The target is a DsrE family protein from Gammaproteobacteria.

Target sequence (residues cited without a prefix): MGETLHYHRILLVRARPGSDASLRGQRRVEAWRNEKARMLVFFHGEGVEHADGEPSTAWRRLAGWHGVSLAVCSGSWIRRHDQPPPEPFVLSSLVEFWNVAIDAREVACFGVADDG

Starting antibody Fv (heavy chain H:, light chain L:, each numbered sequentially): VH: EVKLVESGGGLVKPGGSLKLSCAASGFTFSKALVSWVRQTADKRLEWVASILGIEFTEYSGSVKGRFTISRDIARNILYLQMSSLRSEDTAMYYCARFDVSLFTFTYWGQGTLVTVSA VL: DVVVTQTPLSLPVSLGDQASISCRSSQSVYSKNGNYFLEWYLQKPGQSPKLLIYKASNRFSGVPDRFSGSGSGTDFTLKISRVEAEDLGVYYCFQLNNDTLTFGGGTKLEIK

Computed backbone of the complex, before any changes:
């Protein structure tokens, strides 16, 4: 991500695929889409599993819309996987997340802090 | 203009609990990345925990599961709830604001001392 | 875990001497756009740490040009060209490695 990227809405997903929290997160992105907002969905901890296999299908469909970016925390990902995440998921970092989140209009978090 | 004032330190036995507070002024607390950093008697510094907004928290491995960082937005107070305290948790605890663009702790409080001893 | 080693642990000097402090880590310091995420702090007695150098080589506002930082990868250095009395205290490096924030163990700069 470039240093000048600005997101209106950021969704932090820490909950594993299939959890009630992750389903609420997907619905939030769908609602935000109607606002023409530039959005980042950032997957952290167990949430990175949303980018692996079948769970990624719904997110890939959402990322087909303009203004929805999918990022996966590199530390969380490399602890669990040896291959890069599939497109359109992009590796990022907590520092990059902090930098964009401080200026976002809204940040919503789904799931609780876990092993990081 | 920016001020951070810690309180709540003291003497506690191993296995005990203690809650630290940091009163902040001079900045928009709800939009800041604020942290606890501790310093042991041998002068080593260790990042303990950070919070951005209300919901985003991170912890060092040494305290995860035992400590909880939180904040009261209305009162502009940062908290650290410490549980299952150990002798190695003995330290001066600083509240600090992290500037993400500089990647550094630009404002620090004076610290509050926590001693964990039988 | 990331191991960050500062050397020396104690550095006795005479005023006017050059001083050099090393920070070495077991994993590469995170870098982006050519900037390493490594900082140097000075802590004087009775005070909290204060920023000297950010992103490995940039002096913070108000820091004298006798302070300079350099390095890459796992190995970084802080130099003081002519030590003054106000420079005495404990120096720390601080760095990001694989989303881990770590301080070095400190180097005490003191008068012989």
């Amino acid at each position: 991500m470039g240093e000048t990227l600005h997101y209106h809405r950021i969704l932090l997903v820490r909950a594993r695929p299939g959890s009630d929290a992750s389903l609420r997160g997907q619905r939030r992105v769908e609602a935000w889409r109607n606002e023409k907002a530039r959005m980042l969905v950032f997957f952290h901890g167990e949430g990175v599993e949303h980018a692996d296999g079948e769970p990624s299908t719904a997110w890939r469909r959402l990322a087909g819309w303009h203004g929805v970016s999918l990022a996966v925390c590199s530390g969380s990902w490399i602890r669990r996987h040896d291959q890069p995440p599939p497109e359109p998921f992009v590796l990022s970092s907590l520092v990059e997340f902090w930098n964009v989140a401080i200026d976002a209009r809204e940040v919503a978090c789904f799931g609780v802090a876990d092993d990081g | 203009e920016v001020k951070l004032v810690e309180s709540g330190g003291g003497l506690v036995k191993p296995g005990g609990s203690l809650k630290l507070s940091c009163a902040a002024s001079g900045f928009t607390f709800s939009k800041a990345l604020v942290s606890w950093v501790r310093q042991t008697a041998d002068k080593r510094l260790e990042w303990v925990a950070s919070i951005l907004g209300i919901e985003f928290t991170e912890y060092s491995g040494s305290v995860k599961g035992r400590f909880t960082i939180s904040r009261d937005i209305a009162r502009n107070i940062l908290y650290l709830q410490m549980s299952s305290l150990r002798s190695e948790d003995t330290a001066m605890y600083y509240c600090a604001r992290f500037d993400v663009s500089l990647f550094t702790f630009t404002y620090w409080g004076q610290g509050t001392l926590v001693t964990v001893s039988a | 875990d990331v191991v960050v080693t500062q050397t020396p642990l104690s550095l006795p000097v005479s005023l006017g001497d050059q001083a050099s402090i090393s920070c070495r880590s077991s994993q590469s310091v995170y870098s982006k756009n050519g900037n390493y995420f490594l900082e140097w702090y000075l802590q004087k007695p009775g005070q909290s740490p204060k920023l000297l150098i950010y992103k490995a080589s940039n002096r913070f506002s108000g820091v004298p040009d006798r302070f300079s930082g350099s390095g890459s990868g796992t190995d970084f250095t802080l130099k003081i060209s002519r030590v003054e009395a106000e420079d005495l205290g404990v120096y720390y490096c601080f760095q990001l490695n694989n989303d881990t924030l770590t301080f070095g163990g400190g180097t005490k700069l003191e008068i012989k």

All structures and binding effects described here are computed predictions, not measurements.

## Trial 1: H:Gly53Lys/H:Phe56Ile

Relative to the starting design, H:Gly53Lys/H:Phe56Ile is predicted to favor complex formation. Both positions lie in CDR-H2. H:Gly53 has no stable contact, whereas the lysine rests against Val107 on a target strand. H:Phe56 lies against Leu12 and Phe97; the isoleucine keeps Phe97 and exchanges Leu12 for Val107. Better coverage of this nonpolar patch may explain the gain, though neither mutation can be credited alone. Both are carried forward.

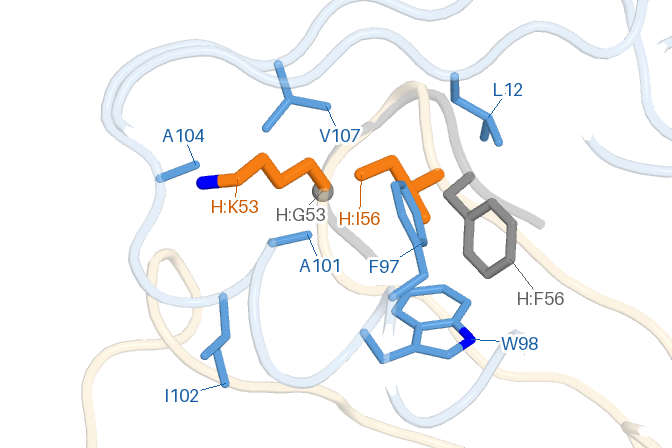
H:Gly53Lys/H:Phe56Ile near Leu12, Phe97 and Val107, with old side chains in gray, new ones in orange and target residues in blue. Here and below, any dashes link polar atoms that lie close in one sampled model; the discussion ignores those that don't recur across predictions.

## Trial 2: H:Glu58Thr/L:Asp99Thr

With H:Glu58Thr/L:Asp99Thr, the binder is expected to bind far less avidly than the best design so far. H:Glu58 in CDR-H2 forms a salt bridge with Arg14 and touches Leu94 and Trp98. L:Asp99 in CDR-L3 hydrogen-bonds to Ser74 and to the backbone of Ser74, Gly75 and Leu94. The variant cannot be placed reliably on the target. Losing either carboxylate could be responsible, and the pair is discarded.

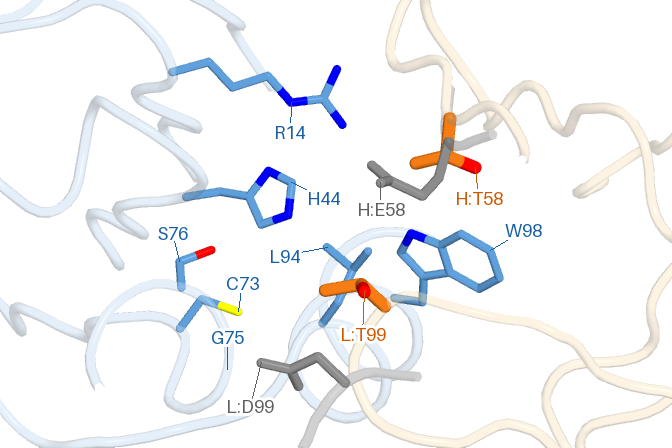
H:Glu58Thr/L:Asp99Thr with Arg14, Gly75, Leu94 and Trp98.

## Trial 3: L:Asn98Tyr

The modeled complex suggests that L:Asn98Tyr does not appreciably change binding. The CDR-L3 asparagine only grazes Gly75, Ile78 and Arg79, while the tyrosine settles against Gly75 and Ile78. H:Val100 also gains a backbone hydrogen bond to Asn99. Extra contact with this helix evidently need not pay, and the asparagine stays.

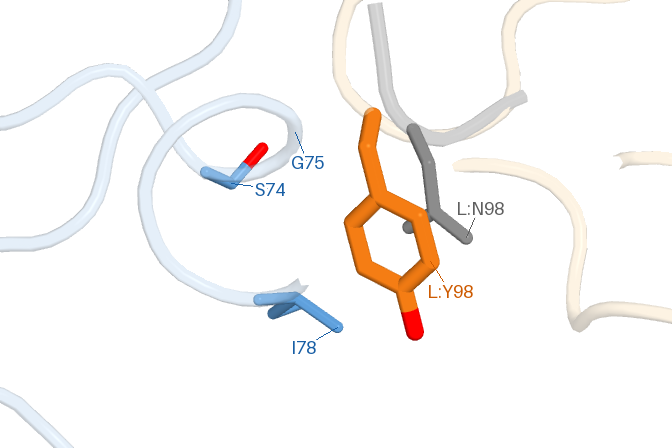
L:Asn98Tyr beside Ser74, Gly75 and Ile78.

## Trial 4: L:Asp99Leu

L:Asp99Leu appears strongly detrimental to predicted binding. No dependable binding geometry emerges. Leucine resembles aspartate in shape but cannot accept the side-chain hydrogen bonds available around Ser74 and Gly75, so this site probably requires polar chemistry. The result also makes position L:99 a plausible source of the loss in trial 2. The aspartate is retained.

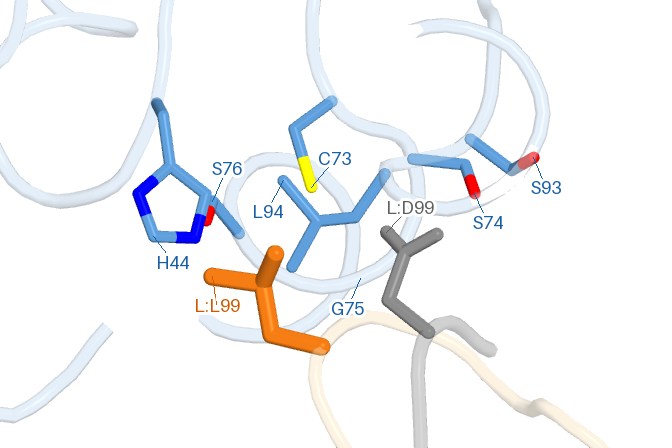
L:Asp99Leu, superimposed on the earlier design's pose, near Cys73, Ser74, Gly75 and Leu94.

## Trial 5: L:Leu96Pro

Introduced into the best design so far, L:Leu96Pro produces a gain in computed binding. Leucine and proline both contact Val95, so the local contact does not explain it. Elsewhere, H:Lys53 gains a hydrogen bond to the Ile102 backbone, and H:Val100 a backbone hydrogen bond to Asn99. Proline may restrain CDR-L3 in a shape that seats the whole Fv better. It is carried forward.

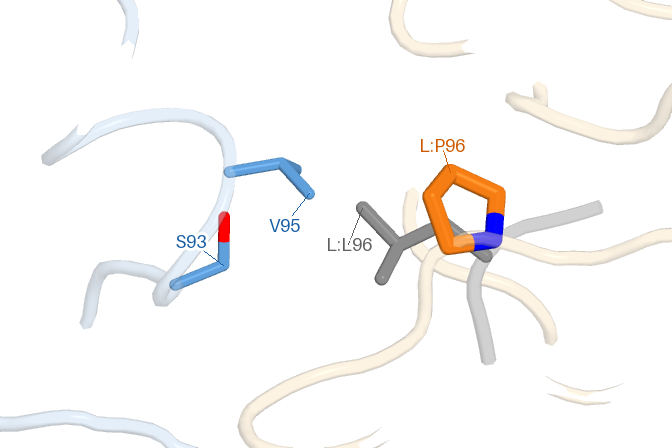
L:Leu96Pro next to Ser93 and Val95.

## Trial 6: H:Ile54Val/L:Pro96Arg

Relative to the best design so far, H:Ile54Val/L:Pro96Arg is predicted to disfavor complex formation sharply. H:Ile54 in CDR-H2 has no persistent target contact, whereas L:Pro96 sits against Val95. The variant's placement is uncertain. A long, charged arginine facing nonpolar Val95 is the likelier cause, although the mutations are not tested separately. Neither is kept.

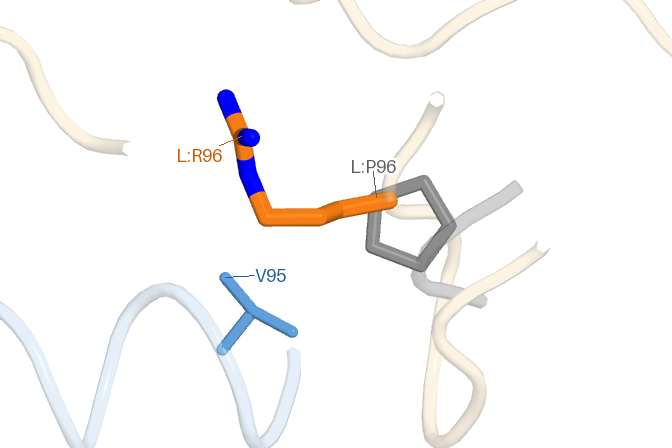
L:Pro96Arg facing Val95.

## Trial 7: L:Lys32Glu/L:Asp99Trp

With L:Lys32Glu/L:Asp99Trp, the modeled binder may well bind less avidly. In CDR-L1, the salt bridge from L:Lys32 to Glu96 gives way to neighboring negative charges. L:Asp99, which now hydrogen-bonds to Ser76 and pairs with Arg79 despite lying near Asp115, becomes a tryptophan against Phe42, His44, Leu94 and Phe97. The binder shifts, gaining CDR-L1 contacts with Val95 but losing heavy-chain contacts with Leu94, Val95 and Ile102. Repulsion and lost polar anchoring could both contribute, and the pair is dropped.

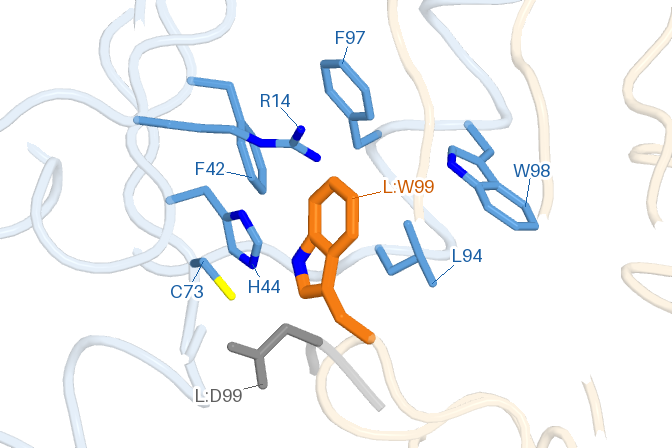
L:Asp99Trp among Phe42, His44, Leu94 and Phe97.

## Trial 8: L:Tyr30Leu

The modeled complex suggests that L:Tyr30Leu leaves binding essentially as it is. The CDR-L1 tyrosine touches and hydrogen-bonds to Glu96, while the leucine makes no lasting contact. New contacts from L:Phe37 to Val95 and Glu96, and from H:Lys53 to Val107, may compensate. The hydrogen bond seems dispensable, but the tyrosine remains.

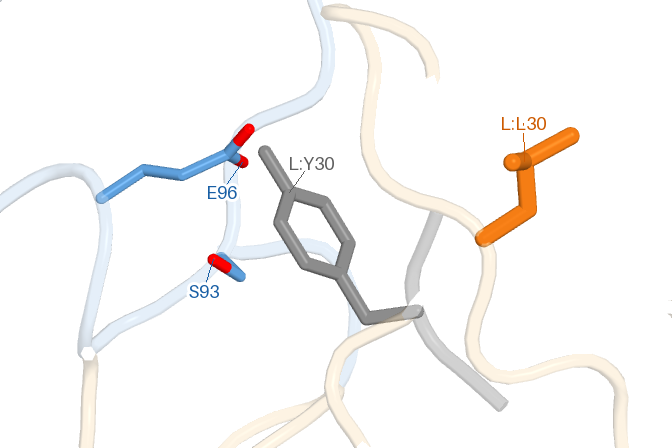
L:Tyr30Leu near Ser93 and Glu96.

## Trial 9: H:Glu58Asn

H:Glu58Asn appears inconsequential for predicted binding. Asparagine gives up the Arg14 salt bridge, keeps the contacts with Leu94 and Trp98, and adds a hydrogen bond to Trp98. A negative charge therefore seems unnecessary here, at least when another polar interaction replaces it. The glutamate stays.

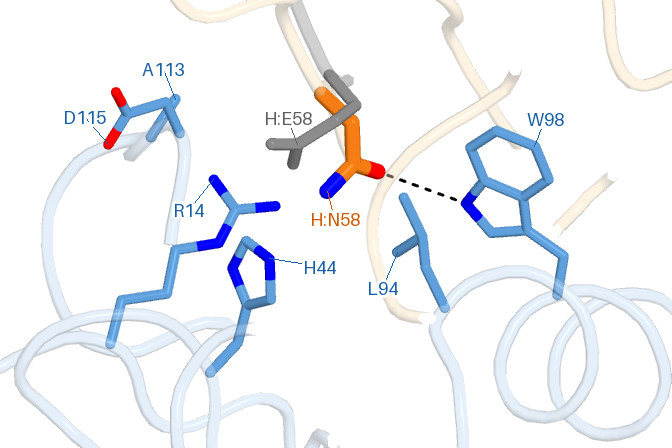
H:Glu58Asn with Arg14, Leu94 and Trp98.

## Trial 10: H:Leu33Gly/H:Ile56Thr

Introduced into the best design so far, H:Leu33Gly/H:Ile56Thr produces a large loss in computed binding. H:Leu33 in CDR-H1 rests against Trp98, and H:Ile56 against Phe97 and Val107. The variant has no trustworthy docked arrangement. Removing one side chain and making the other smaller and polar probably strips too much hydrophobic cover from these residues. Both mutations are discarded.

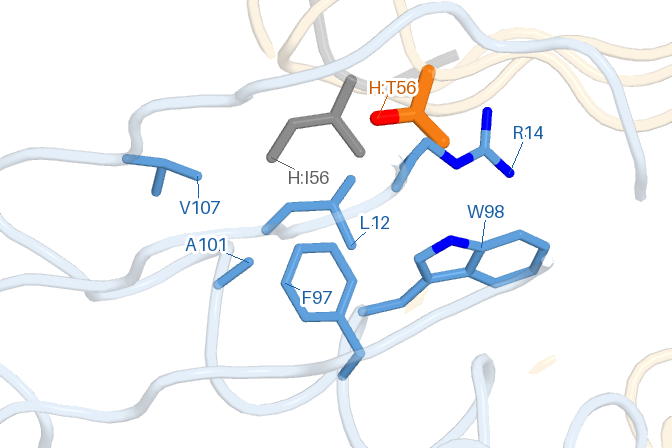
H:Ile56Thr near Leu12, Phe97, Trp98 and Val107.

## Trial 11: H:Leu33Lys/L:Asn33Ile

Relative to the best design so far, H:Leu33Lys/L:Asn33Ile is predicted to disfavor complex formation strongly. Again, the binder cannot be positioned with confidence. L:Asn33 in CDR-L1 has no consistent target contact, so suspicion falls on the charge replacing H:Leu33 beside Trp98, though an effect on the light-chain loop remains possible. Neither mutation is retained.

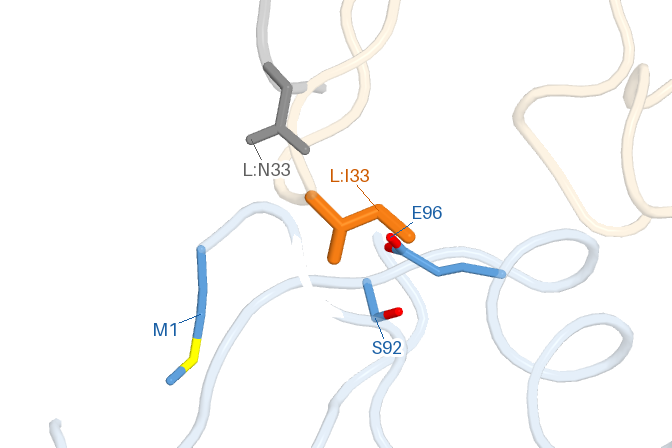
L:Asn33Ile, overlaid on the earlier design's pose, with Met1, Ser92 and Glu96.

## Trial 12: H:Val100Ile

With H:Val100Ile, the binder is expected to bind less avidly. In CDR-H3, both side chains contact Trp98, Asn99 and Ile102, but isoleucine lacks the backbone hydrogen bond to Asn99. H:Phe98 also loses Trp98, and L:Asp99 loses Cys73. The added bulk may hold the loop slightly away from the helix, and valine is kept.

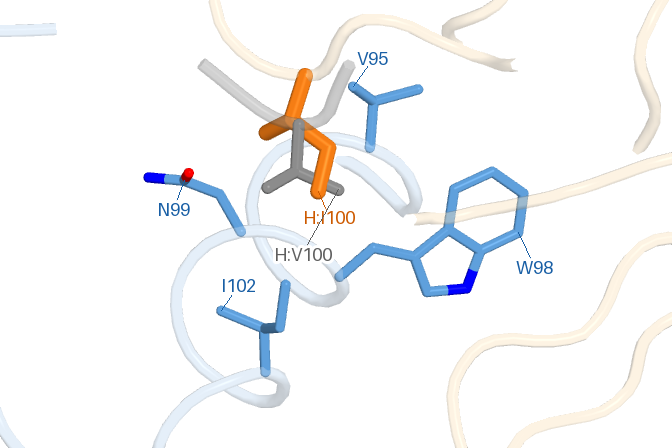
H:Val100Ile against Trp98, Asn99 and Ile102.

## Trial 13: H:Leu52Val/L:Leu101Gly

The modeled complex suggests that H:Leu52Val/L:Leu101Gly loosens binding. H:Leu52 in CDR-H2 spans Trp98, Ala101 and Ile102, whereas valine reaches only Ile102. In CDR-L3, glycine loses the contact of L:Leu101 with Trp98. L:Phe37 gains Val95, but other heavy-chain contacts with Leu94, Val95 and Trp98 disappear. Uncovering Trp98 from both chains is a plausible explanation, and both leucines remain.

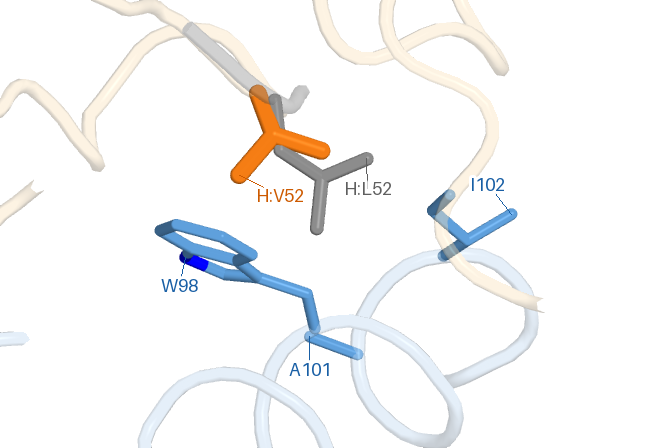
H:Leu52Val beside Trp98, Ala101 and Ile102.

## Trial 14: H:Val100Ala

H:Val100Ala appears detrimental to predicted binding. Alanine preserves the contact and backbone hydrogen bond with Asn99 but no longer reaches Trp98 or Ile102. H:Lys53 also lets go of Ile102, and new contacts from H:Phe103 and L:Tyr30 do not make up the difference. Since isoleucine also fares worse, this site seems to select for the size of valine, which stays.

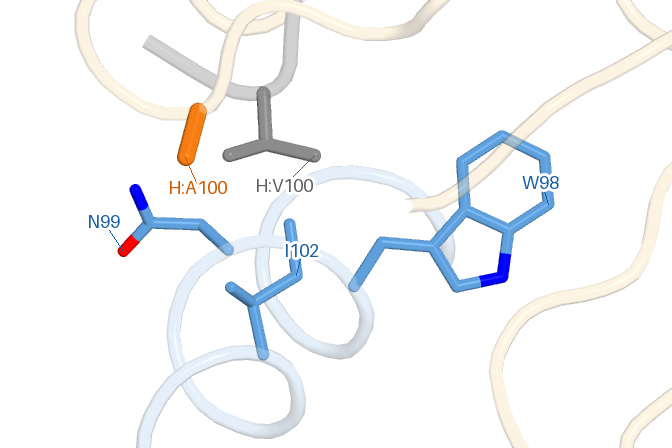
H:Val100Ala with Trp98, Asn99 and Ile102.

## Trial 15: H:Leu33Val/L:Lys32Ser

Introduced into the best design so far, H:Leu33Val/L:Lys32Ser produces a gain in computed binding. Valine keeps the leucine's contact with Trp98 and adds Ile102. Serine abandons the Glu96 salt bridge and merely brushes Leu91, and L:Tyr30 loses its hydrogen bond to Glu96. CDR-H2 readjusts: H:Lys53 gains Val107, H:Ile54 gains Ala108, H:Ile56 trades Val107 for Leu12, and H:Leu52 loses Ala101. A better hydrophobic fit may outweigh the lost polar bonds, although the mutations' separate effects are unknown. Both are carried forward.

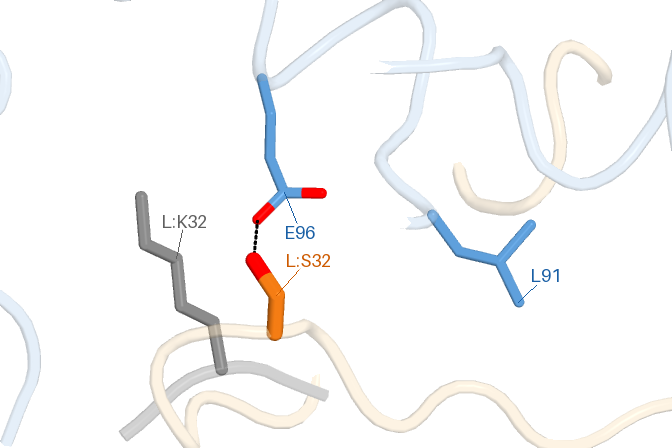
L:Lys32Ser near Leu91 and Glu96, with the old binder superimposed on the new pose.

## Trial 16: H:Phe103Tyr/L:Ser31Asn

Relative to the best design so far, H:Phe103Tyr/L:Ser31Asn is predicted to leave complex formation largely unaffected. Either aromatic ring in CDR-H3 lies against Val95, Glu96 and Asn99, and either CDR-L1 residue only skims Glu96. These conservative mutations preserve the existing contacts and are not adopted.

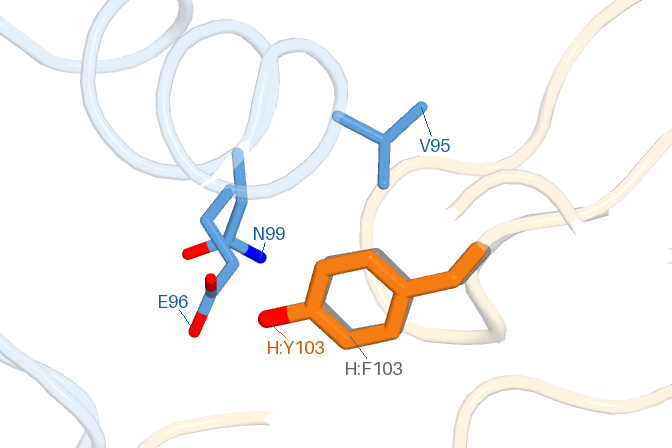
H:Phe103Tyr against Val95, Glu96 and Asn99.

## Trial 17: H:Ile56Thr

With H:Ile56Thr, the modeled binder may well bind less avidly. Isoleucine contacts Leu12 and Phe97, but threonine retains only Phe97. H:Ile54 loses Val107 and Ala108, and H:Val33 loses Ile102, despite gains at Ala101 and Leu91 elsewhere. A small polar residue seems ill suited to this patch, which may also account for part of the loss in trial 10. Isoleucine is retained.

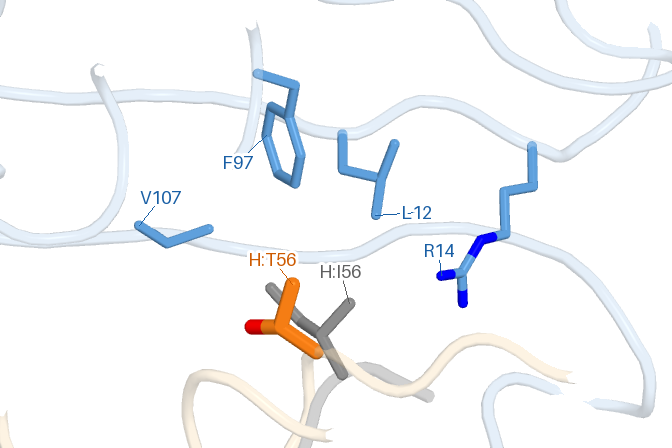
H:Ile56Thr with Leu12, Phe97 and Val107.

## What the predictions favor

The best design overall comes from trial 15 and carries H:Leu33Val/H:Gly53Lys/H:Phe56Ile/L:Lys32Ser/L:Leu96Pro. It is predicted to bind far better than the starting design, with a confidently modeled interface.

Final sequence: VH: EVKLVESGGGLVKPGGSLKLSCAASGFTFSKAVVSWVRQTADKRLEWVASILKIEITEYSGSVKGRFTISRDIARNILYLQMSSLRSEDTAMYYCARFDVSLFTFTYWGQGTLVTVSA VL: DVVVTQTPLSLPVSLGDQASISCRSSQSVYSSNGNYFLEWYLQKPGQSPKLLIYKASNRFSGVPDRFSGSGSGTDFTLKISRVEAEDLGVYYCFQPNNDTLTFGGGTKLEIK

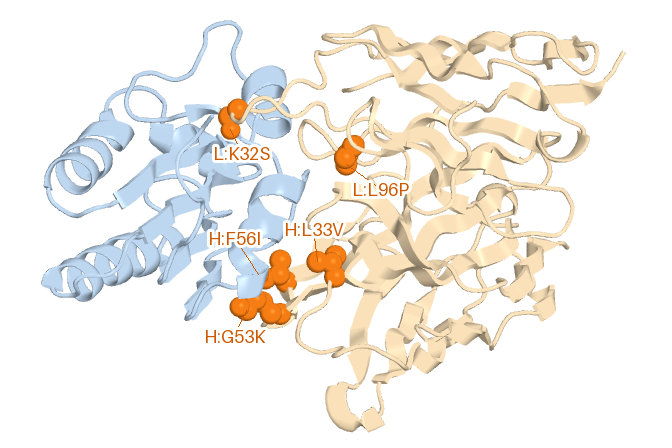
The final complex, with the target in pale blue, the binder in pale orange and side chains that differ from the start as orange spheres.

The predictions favor close hydrophobic coverage of the helix bearing Val95, Trp98 and Ile102. Aliphatic side chains at H:33, H:52, H:100 and L:101 surround Trp98 together with H:Phe98, and valine suits H:100 better than a larger or smaller residue. Proline at L:96 and an aromatic ring at H:103 cover Val95. CDR-H2 extends this surface to the neighboring strands, with H:Ile56 against Leu12 and Phe97 and H:Ile54 against Val107 and Ala108.

The favored polar contacts lie at the margins. H:Lys53 hydrogen-bonds to the backbone of Ala101, Ile102 and Ala104, while L:Asp99 engages Ser76 and Arg79, and every variant replacing that aspartate fares worse. By contrast, the salt bridges to Arg14 and Glu96 appear expendable. The models argue against nonpolar replacements at L:99, threonine at H:56 and, less certainly because the mutations are paired, stripping side chains from around Trp98 or placing charges against Trp98 and Val95.